The target is the RteC protein from Prevotellaceae.

Target sequence: MSNKRDLKRTINYICSDLFAECIAASLYSGEPDQENVKALLASILNIHTNYICRISHPEPGVEKKLYFKNLIKNFNKDVSEVIDQINAMQ

Starting nanobody, numbered sequentially along the chain: QVQLQESGGGLVQPGGSLRLSCAASGDISSAFRMGWYRQSPGKQRELVATIFLRRATNHVYSVKGRFTISRENAKNAWYLQMNSLKPEDTGVYYCHALLGLDNTSWGQGTQVTVSS

Predicted starting complex, target first:
Amino acid sequence: MSNKRDLKRTINYICSDLFAECIAASLYSGEPDQENVKALLASILNIHTNYICRISHPEPGVEKKLYFKNLIKNFNKDVSEVIDQINAMQ
Amino acid sequence: QVQLQESGGGLVQPGGSLRLSCAASGDISSAFRMGWYRQSPGKQRELVATIFLRRATNHVYSVKGRFTISRENAKNAWYLQMNSLKPEDTGVYYCHALLGLDNTSWGQGTQVTVSS
Repeated sequence: MSNKRDLKRTINYICSDLFAECIAASLYSGEPDQENVKALLASILNIHTNYICRISHPEPGVEKKLYFKNLIKNFNKDVSEVIDQINAMQ
Repeated sequence: QVQLQESGGGLVQPGGSLRLSCAASGDISSAFRMGWYRQSPGKQRELVATIFLRRATNHVYSVKGRFTISRENAKNAWYLQMNSLKPEDTGVYYCHALLGLDNTSWGQGTQVTVSS
């Protein structure tokens, strides 16, 4: 279905941007907490893997429209939290 | 719900410059990406340049070094500075904001024509 392919492409793009910006923010920061940076990078990778998997393997028994509505809502929330953490590095 | 309005398009000679502006009606400080697309005659709309947080990226190889995307937070706006324009840059330019995975806003488009 073309909508799943488009969702995956957009997620790939967003997560790639998050990863690159996290690295850039850590380099711009004068004294970054290296463990916090590592944890944030790991979170971005986990978000990517988790949501790609959920799109590829929708949970059986859940109405598809509701499933993807909730998936999108949760992705946007997770991304917004990562953005806040990247912004907090500076 | 956020509305976008482009300005700054027009007719320009090859080698000339234009600065496109995109003004947003609502707060876009939390947008995932802001950017510019273009659609040339007979072609599909293509992504030209984006800003994510502080990182600007050109997505069309032939415009690298000629186009610069920038953001002005105080004005809730972003820009595309287009230098050394060529006839192949002719098209309708749309500003675009990705506010969430399923939440995008588009401008109505501004015509850019590069011709003698």

Every structure and binding outcome here comes from computation, not from experiment.

Does Phe52His, which replaces a binder CDR2 ring lying against the target's Asp17, Leu18, Glu21 and Ile83, hurt predicted binding? Yes, badly. The variant cannot be placed on the target with confidence, so its contacts are unknown. Histidine may be too polar for a site that includes leucine and isoleucine.

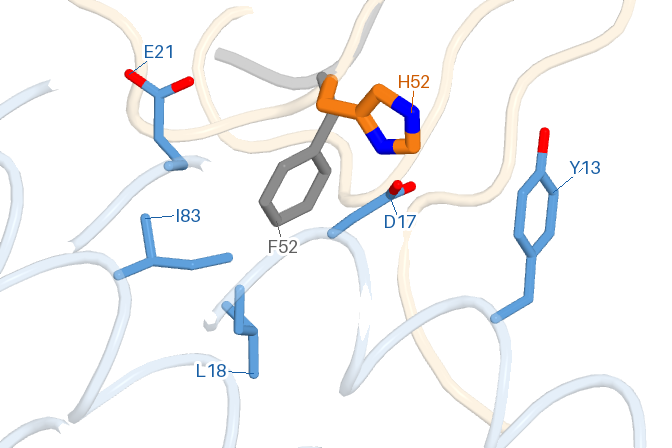
Phe52His laid onto the parent's pose, with the old side chain gray, the new one orange, and target residues including Asp17, Leu18 and Glu21 blue. Here and below, any dashes link polar atoms that lie close in one sampled model; the discussion ignores those that don't recur across predictions.

In the binder's CDR3, Leu98 touches target Ile14, while Leu101 nestles among target Leu7, Thr10, Ile11, Ile72 and Phe75. With Phe52Leu, Leu98Pro and Leu101Ile together, is the nanobody expected to hold on as well as before? No, far less well. No reliable pose emerges. Proline could distort the loop, but the three effects cannot be separated.

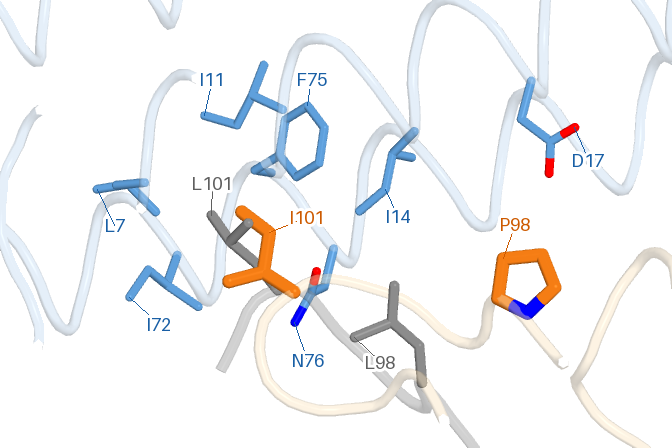
Leu101Ile and Leu98Pro, with target residues including Leu7, Ile11, Ile14 and Phe75.

Does Phe32Leu, at a CDR1 position touching the target's Ile14, Asn76, Val79 and Ile83, improve predicted binding? No, it is a large regression. The binder's placement becomes uncertain, perhaps because leucine cannot span this patch as the ring does.

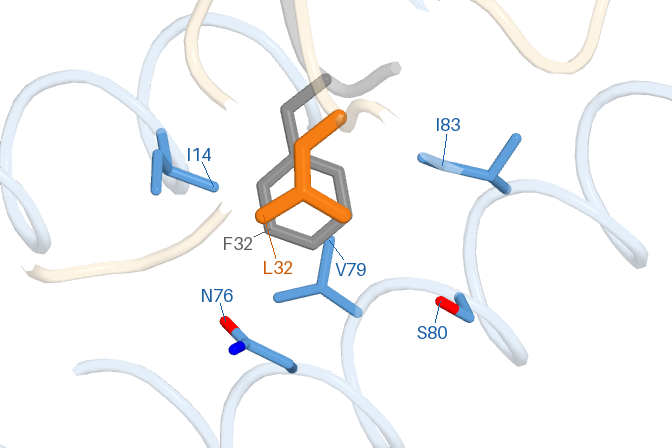
Phe32Leu beside target Ile14, Asn76, Val79, Ser80 and Ile83.

Binder Arg33 forms a salt bridge with target Asp17, and binder Arg54 hydrogen-bonds to target Gln90. Do Arg33Ala and Arg54Glu, joined by Leu101His in the hydrophobic pocket, make the modelled binder less effective? Yes, much less. There is no trustworthy pose to inspect. Removing a charge, reversing another and burying a polar ring could each contribute.

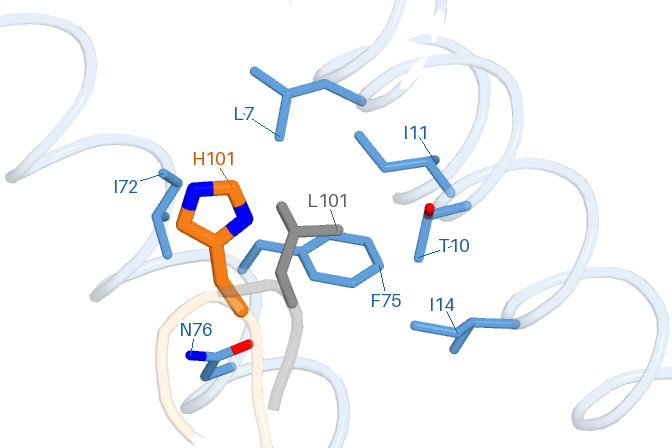
Leu101His laid onto the parent's pose, among target residues including Leu7, Ile11, Ile72 and Phe75.

Does Leu98Arg, which puts a charge where the binder touches target Ile14, hurt predicted binding? No, it helps. Arg98 rests against target Thr10 and hydrogen-bonds to target Tyr13, suggesting that a long side chain with a polar tip suits this spot. The variant becomes the parent, the design on which further substitutions are made.

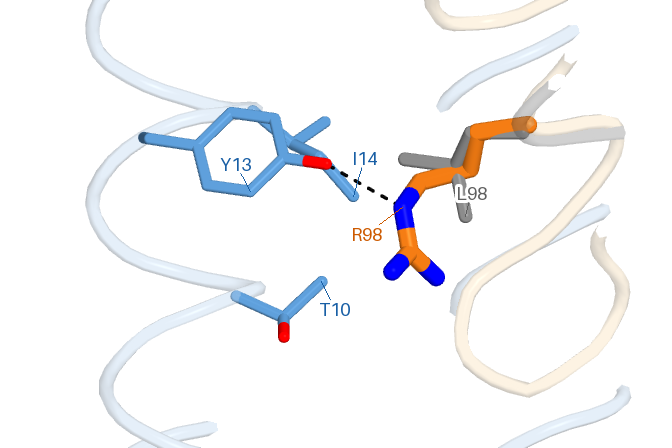
Leu98Arg with target Thr10, Tyr13 and Ile14.

Binder Ser30 only grazes target Ile83, and binder Asn103 has no lasting contact. Is the Ser30Lys and Asn103Leu variant predicted to hold on as well as the parent? Yes, and even better. Lys30 forms a salt bridge with target Asp84, hydrogen-bonds to target Ser80 and lies along target Ile83, while Leu103 finds no steady partner. The lysine is the likelier contributor, though it is not tested alone. Both substitutions pass into the new parent.

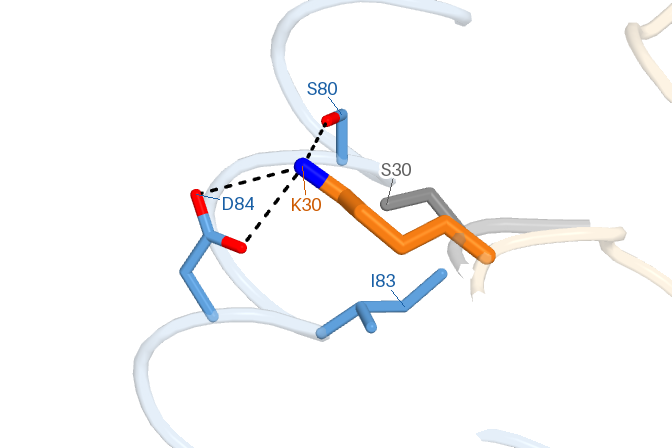
Ser30Lys with target Ser80, Ile83 and Asp84.

In this parent, Phe32 still covers the target's Ile14, Asn76, Val79 and Ile83, so does Phe32Leu improve computed binding here? No, it is a regression. Of those partners, leucine keeps only Ile14. Binder Arg98 also loses its hydrogen bond to target Tyr13, although binder Arg54 gains one to target Gln90. Leucine seems to give up the ring's reach without offering anything in its place.

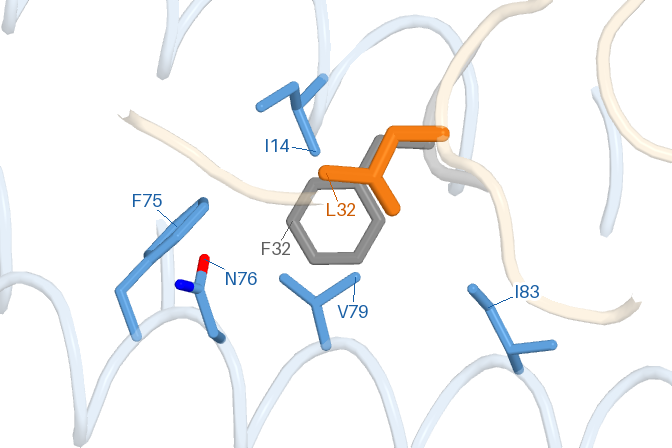
Phe32Leu with target Ile14, Phe75, Asn76, Val79 and Ile83.

Binder Gly100 brushes target Asn76, which binder Phe32 also touches, and binder Arg98 meets target Thr10 and Tyr13. Do Phe32Tyr, Arg98Lys and Gly100Val render the binder less effective? Yes, the prediction is far poorer. With no dependable pose, the added hydroxyl, the shorter cation and the loss of a flexible glycine all remain possible causes.

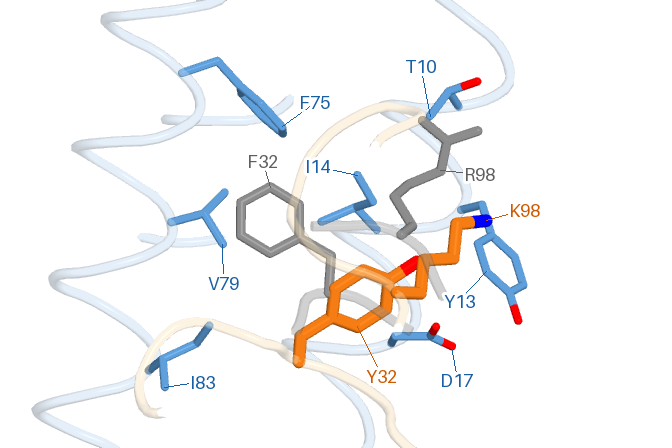
Phe32Tyr and Arg98Lys, with target residues including Thr10, Tyr13, Ile14 and Val79.

Binder Phe52 lies over target Asp17, Leu18, Glu21 and Ile83. Binder Arg55 touches target Ala20 and bonds through its backbone to Glu21, and binder Gly100 skims target Asn76. Do Phe52Leu, Arg55Tyr and Gly100Arg hurt predicted binding? No, they help, and all three enter the parent.

Leu52 keeps the old ring's partners except Ile83. Tyr55 retains the backbone bond and stretches across target Glu21, Ala24, Ala25 and Tyr28, where the small alanines plausibly leave room for a ring. Arg100 settles against Asn76, and the backbones of binder Leu53 and Arg54 gain hydrogen bonds to Glu21. This round alone cannot divide the credit.

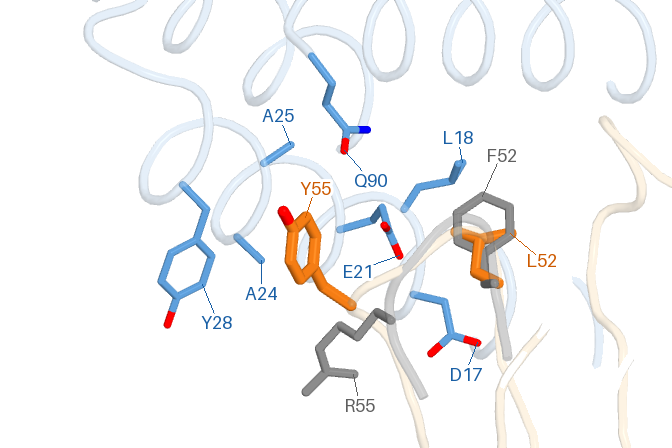
Arg55Tyr and Phe52Leu, with target residues including Leu18, Glu21, Ala24, Ala25 and Tyr28.

With Arg98Asp, which reverses the charge of a binder residue touching target Thr10, is the nanobody expected to hold on as well? No, its modelled grip is much weaker. Asp98 makes no stable contact, and binder Lys30 and Phe32 both slip off target Ile83. Aspartate is probably too short, and its charge may be unwelcome on a helix that carries target Asp17.

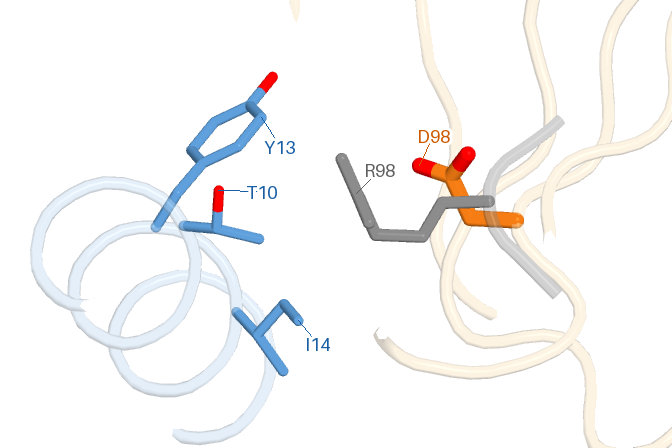
Arg98Asp with target Thr10, Tyr13 and Ile14.

Binder Phe32 now touches target Ile14, Phe75, Asn76, Val79 and Ile83, and binder Asn58 hydrogen-bonds to target Asp17. Do Phe32Gln and Asn58Ser represent an improvement? No, predicted binding is about the same, and the parent stays. Ser58 loses the bond, but Gln32 still reaches Ile14 and Val79 and adds a hydrogen bond to Asn76. That bond, which a leucine side chain cannot make, may compensate for the missing ring.

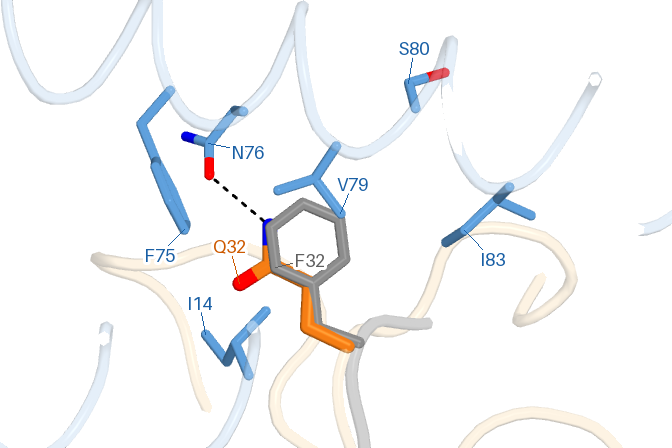
Phe32Gln with target residues including Ile14, Asn76 and Val79.

Binder Leu52 meets target Asp17, Leu18 and Glu21, while binder Tyr55 follows that helix out to Tyr28. Do Leu52Phe and Tyr55Gly make the binder less effective in the prediction? Yes, by a wide margin. Phe52 touches only Asp17, and Gly55 has no steady contact. Since earlier parents accommodate Phe52, losing the tyrosine is the likelier cause, though neither substitution is isolated.

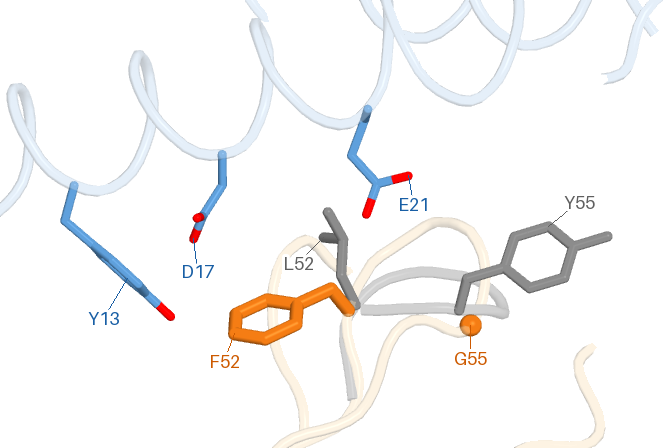
Tyr55Gly and Leu52Phe, with the parent laid onto the variant's pose near target Tyr13, Asp17 and Glu21.

Do Asn58Tyr, at the binder's hydrogen bond to target Asp17, and Leu101Trp, in the pocket around target Ile11 and Phe75, hurt computed binding? Yes, severely. Trp101 keeps the leucine's contacts and adds target Ile14 and Ile55, but Tyr58 disengages, and binder Phe32 loses target Phe75 and Asn76. The bulky ring may fill the pocket at its neighbours' expense, or the lost hydrogen bond may matter.

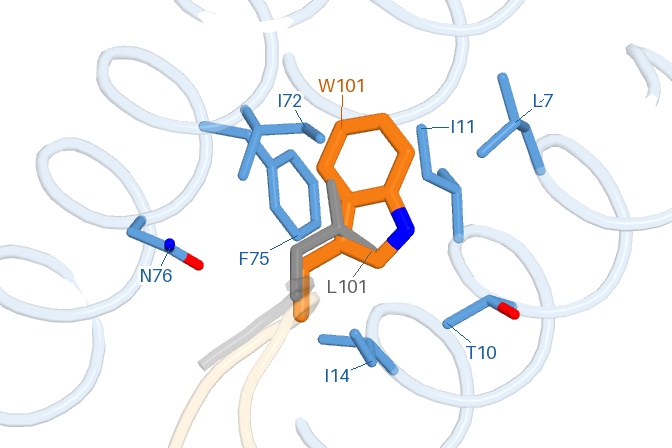
Leu101Trp among target residues including Leu7, Ile11, Ile14, Ile72 and Phe75.

Does the Arg100Gly variant, stripped of the side chain that leans on target Asn76, hold on as well as the parent? No, it is predicted to hold far less well. Gly100 only skims target Ile14 and Asn76, and binder Phe32 parts from target Phe75 and Asn76. This single reversal shows that Arg100 matters in this parent, possibly by steadying CDR3 as well as through direct contact.

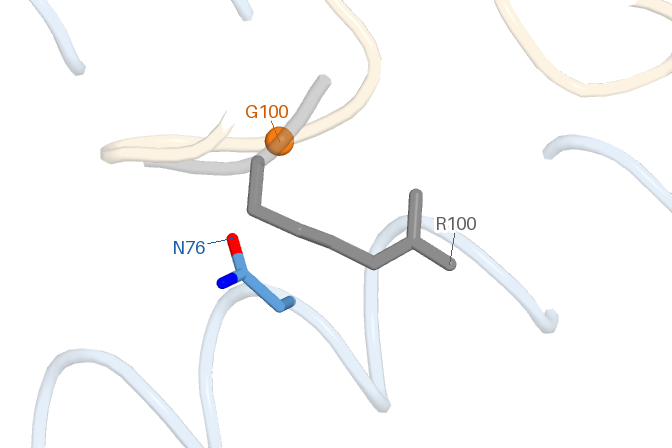
Arg100Gly beside target Asn76.

Does Ala31Phe, which enlarges a binder residue in glancing contact with target Ile83, improve modelled binding? No, it is a large step back. The new ring finds no lasting partner, and binder Phe32 trades target Phe75 and Asn76 for Asp17 and Leu18. The added bulk may shift how CDR1 sits.

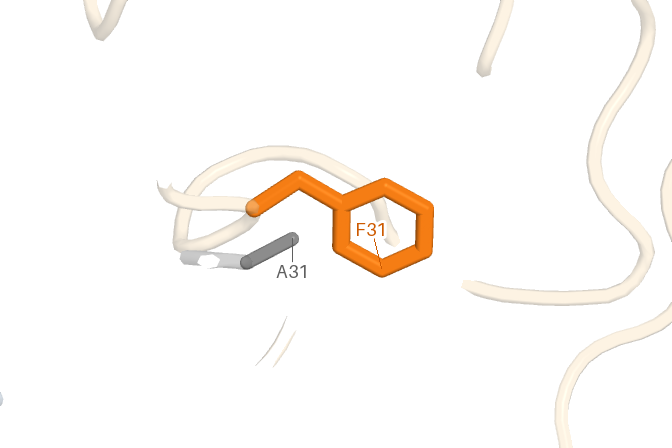
Ala31Phe, with no target residue close enough to be drawn.

Does Arg33Lys, at a binder position now resting on target Tyr13, render the nanobody less effective? Yes, its predicted binding falls. Lys33 forms a salt bridge with target Asp17 but leaves Tyr13, while binder Phe32 and Leu52 lose some packing. The new charge pair apparently does not repay those losses.

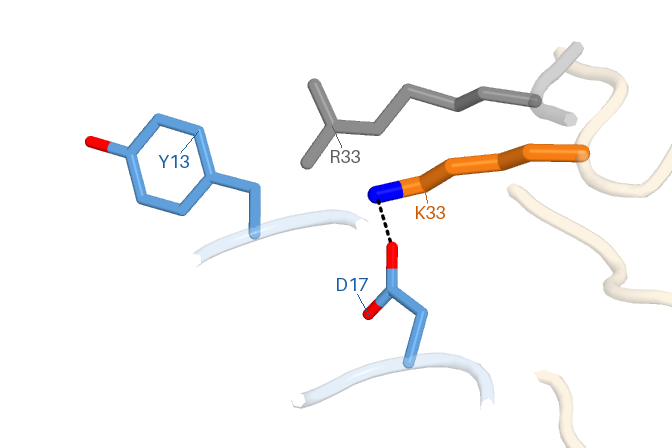
Arg33Lys with target Tyr13 and Asp17.

Does Arg33Phe, which offers target Tyr13 a ring in place of the binder's arginine, hurt predicted binding? Yes, greatly. Phe33 touches target Tyr13 and Ile14, but binder Lys30 leaves target Ile83 and binder Leu53 loses its backbone bond to target Glu21. These changes hardly explain so large a drop, and removing a positive charge near target Asp17 may contribute.

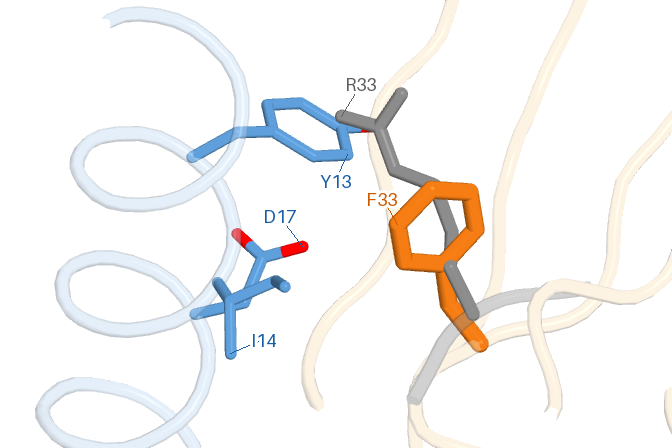
Arg33Phe with target Tyr13, Ile14 and Asp17.

Binder Phe32 and Leu101 cover the hydrophobic surface around target Phe75, while binder Asp102 touches target Ile72 and hydrogen-bonds to target Asn76. With Phe32Ala, Leu101Phe and Asp102Asn, is the nanobody expected to hold on as well? No, far less well. No convincing pose is found. Shrinking one anchor while enlarging another could spoil the fit, but the individual effects are unknown.

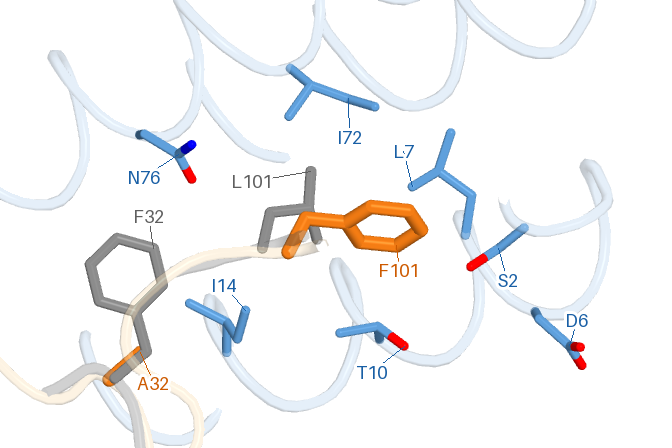
Leu101Phe and Phe32Ala laid onto the parent's pose, with target residues including Leu7, Thr10, Ile14, Ile72 and Asn76.

The best design is the parent carrying Ser30Lys, Phe52Leu, Arg55Tyr, Leu98Arg, Gly100Arg and Asn103Leu. Its interface is modelled with confidence, and it is predicted to bind far better than the starting nanobody.

Final sequence: QVQLQESGGGLVQPGGSLRLSCAASGDISKAFRMGWYRQSPGKQRELVATILLRYATNHVYSVKGRFTISRENAKNAWYLQMNSLKPEDTGVYYCHARLRLDLTSWGQGTQVTVSS

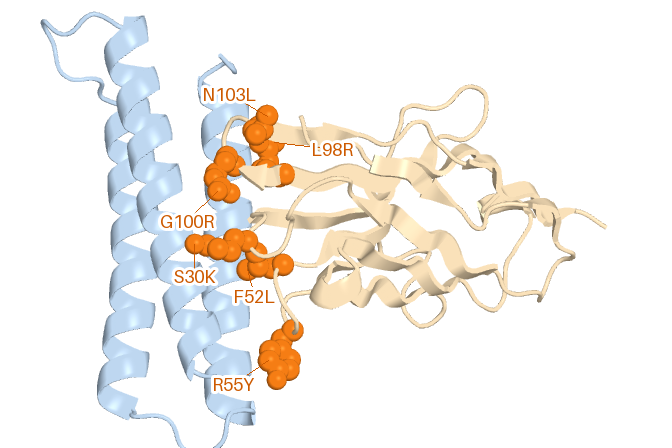
The final complex, with the target pale blue, the binder pale orange and the side chains that differ from the start as orange spheres.

The predictions favor a binder that covers the hydrophobic face of this target's helices and pairs with the polar residues around it. At the centre, they favor leucine at binder position 101, in the pocket around target Ile11 and Phe75, and phenylalanine at 32, over target Ile14 and Val79. Glutamine at 32, tested alongside Asn58Ser, does about as well. In CDR2, the favored combination is Leu52 against target Leu18 and Tyr55 across target Ala24, Ala25 and Tyr28, with the loop's backbone hydrogen-bonding to target Glu21. Around these, the predictions favor long, positively charged binder side chains: Lys30 by target Asp84, Arg33 on target Tyr13, Arg98 on target Thr10 and Arg100 on target Asn76.

Single substitutions argue against phenylalanine at binder position 31, leucine at 32, lysine or phenylalanine at 33, histidine at 52, aspartate at 98 and glycine at 100. Every replacement of Leu101 also fares poorly, though always in company with other changes. A larger side chain or a new salt bridge is best judged by what happens to the whole predicted interface.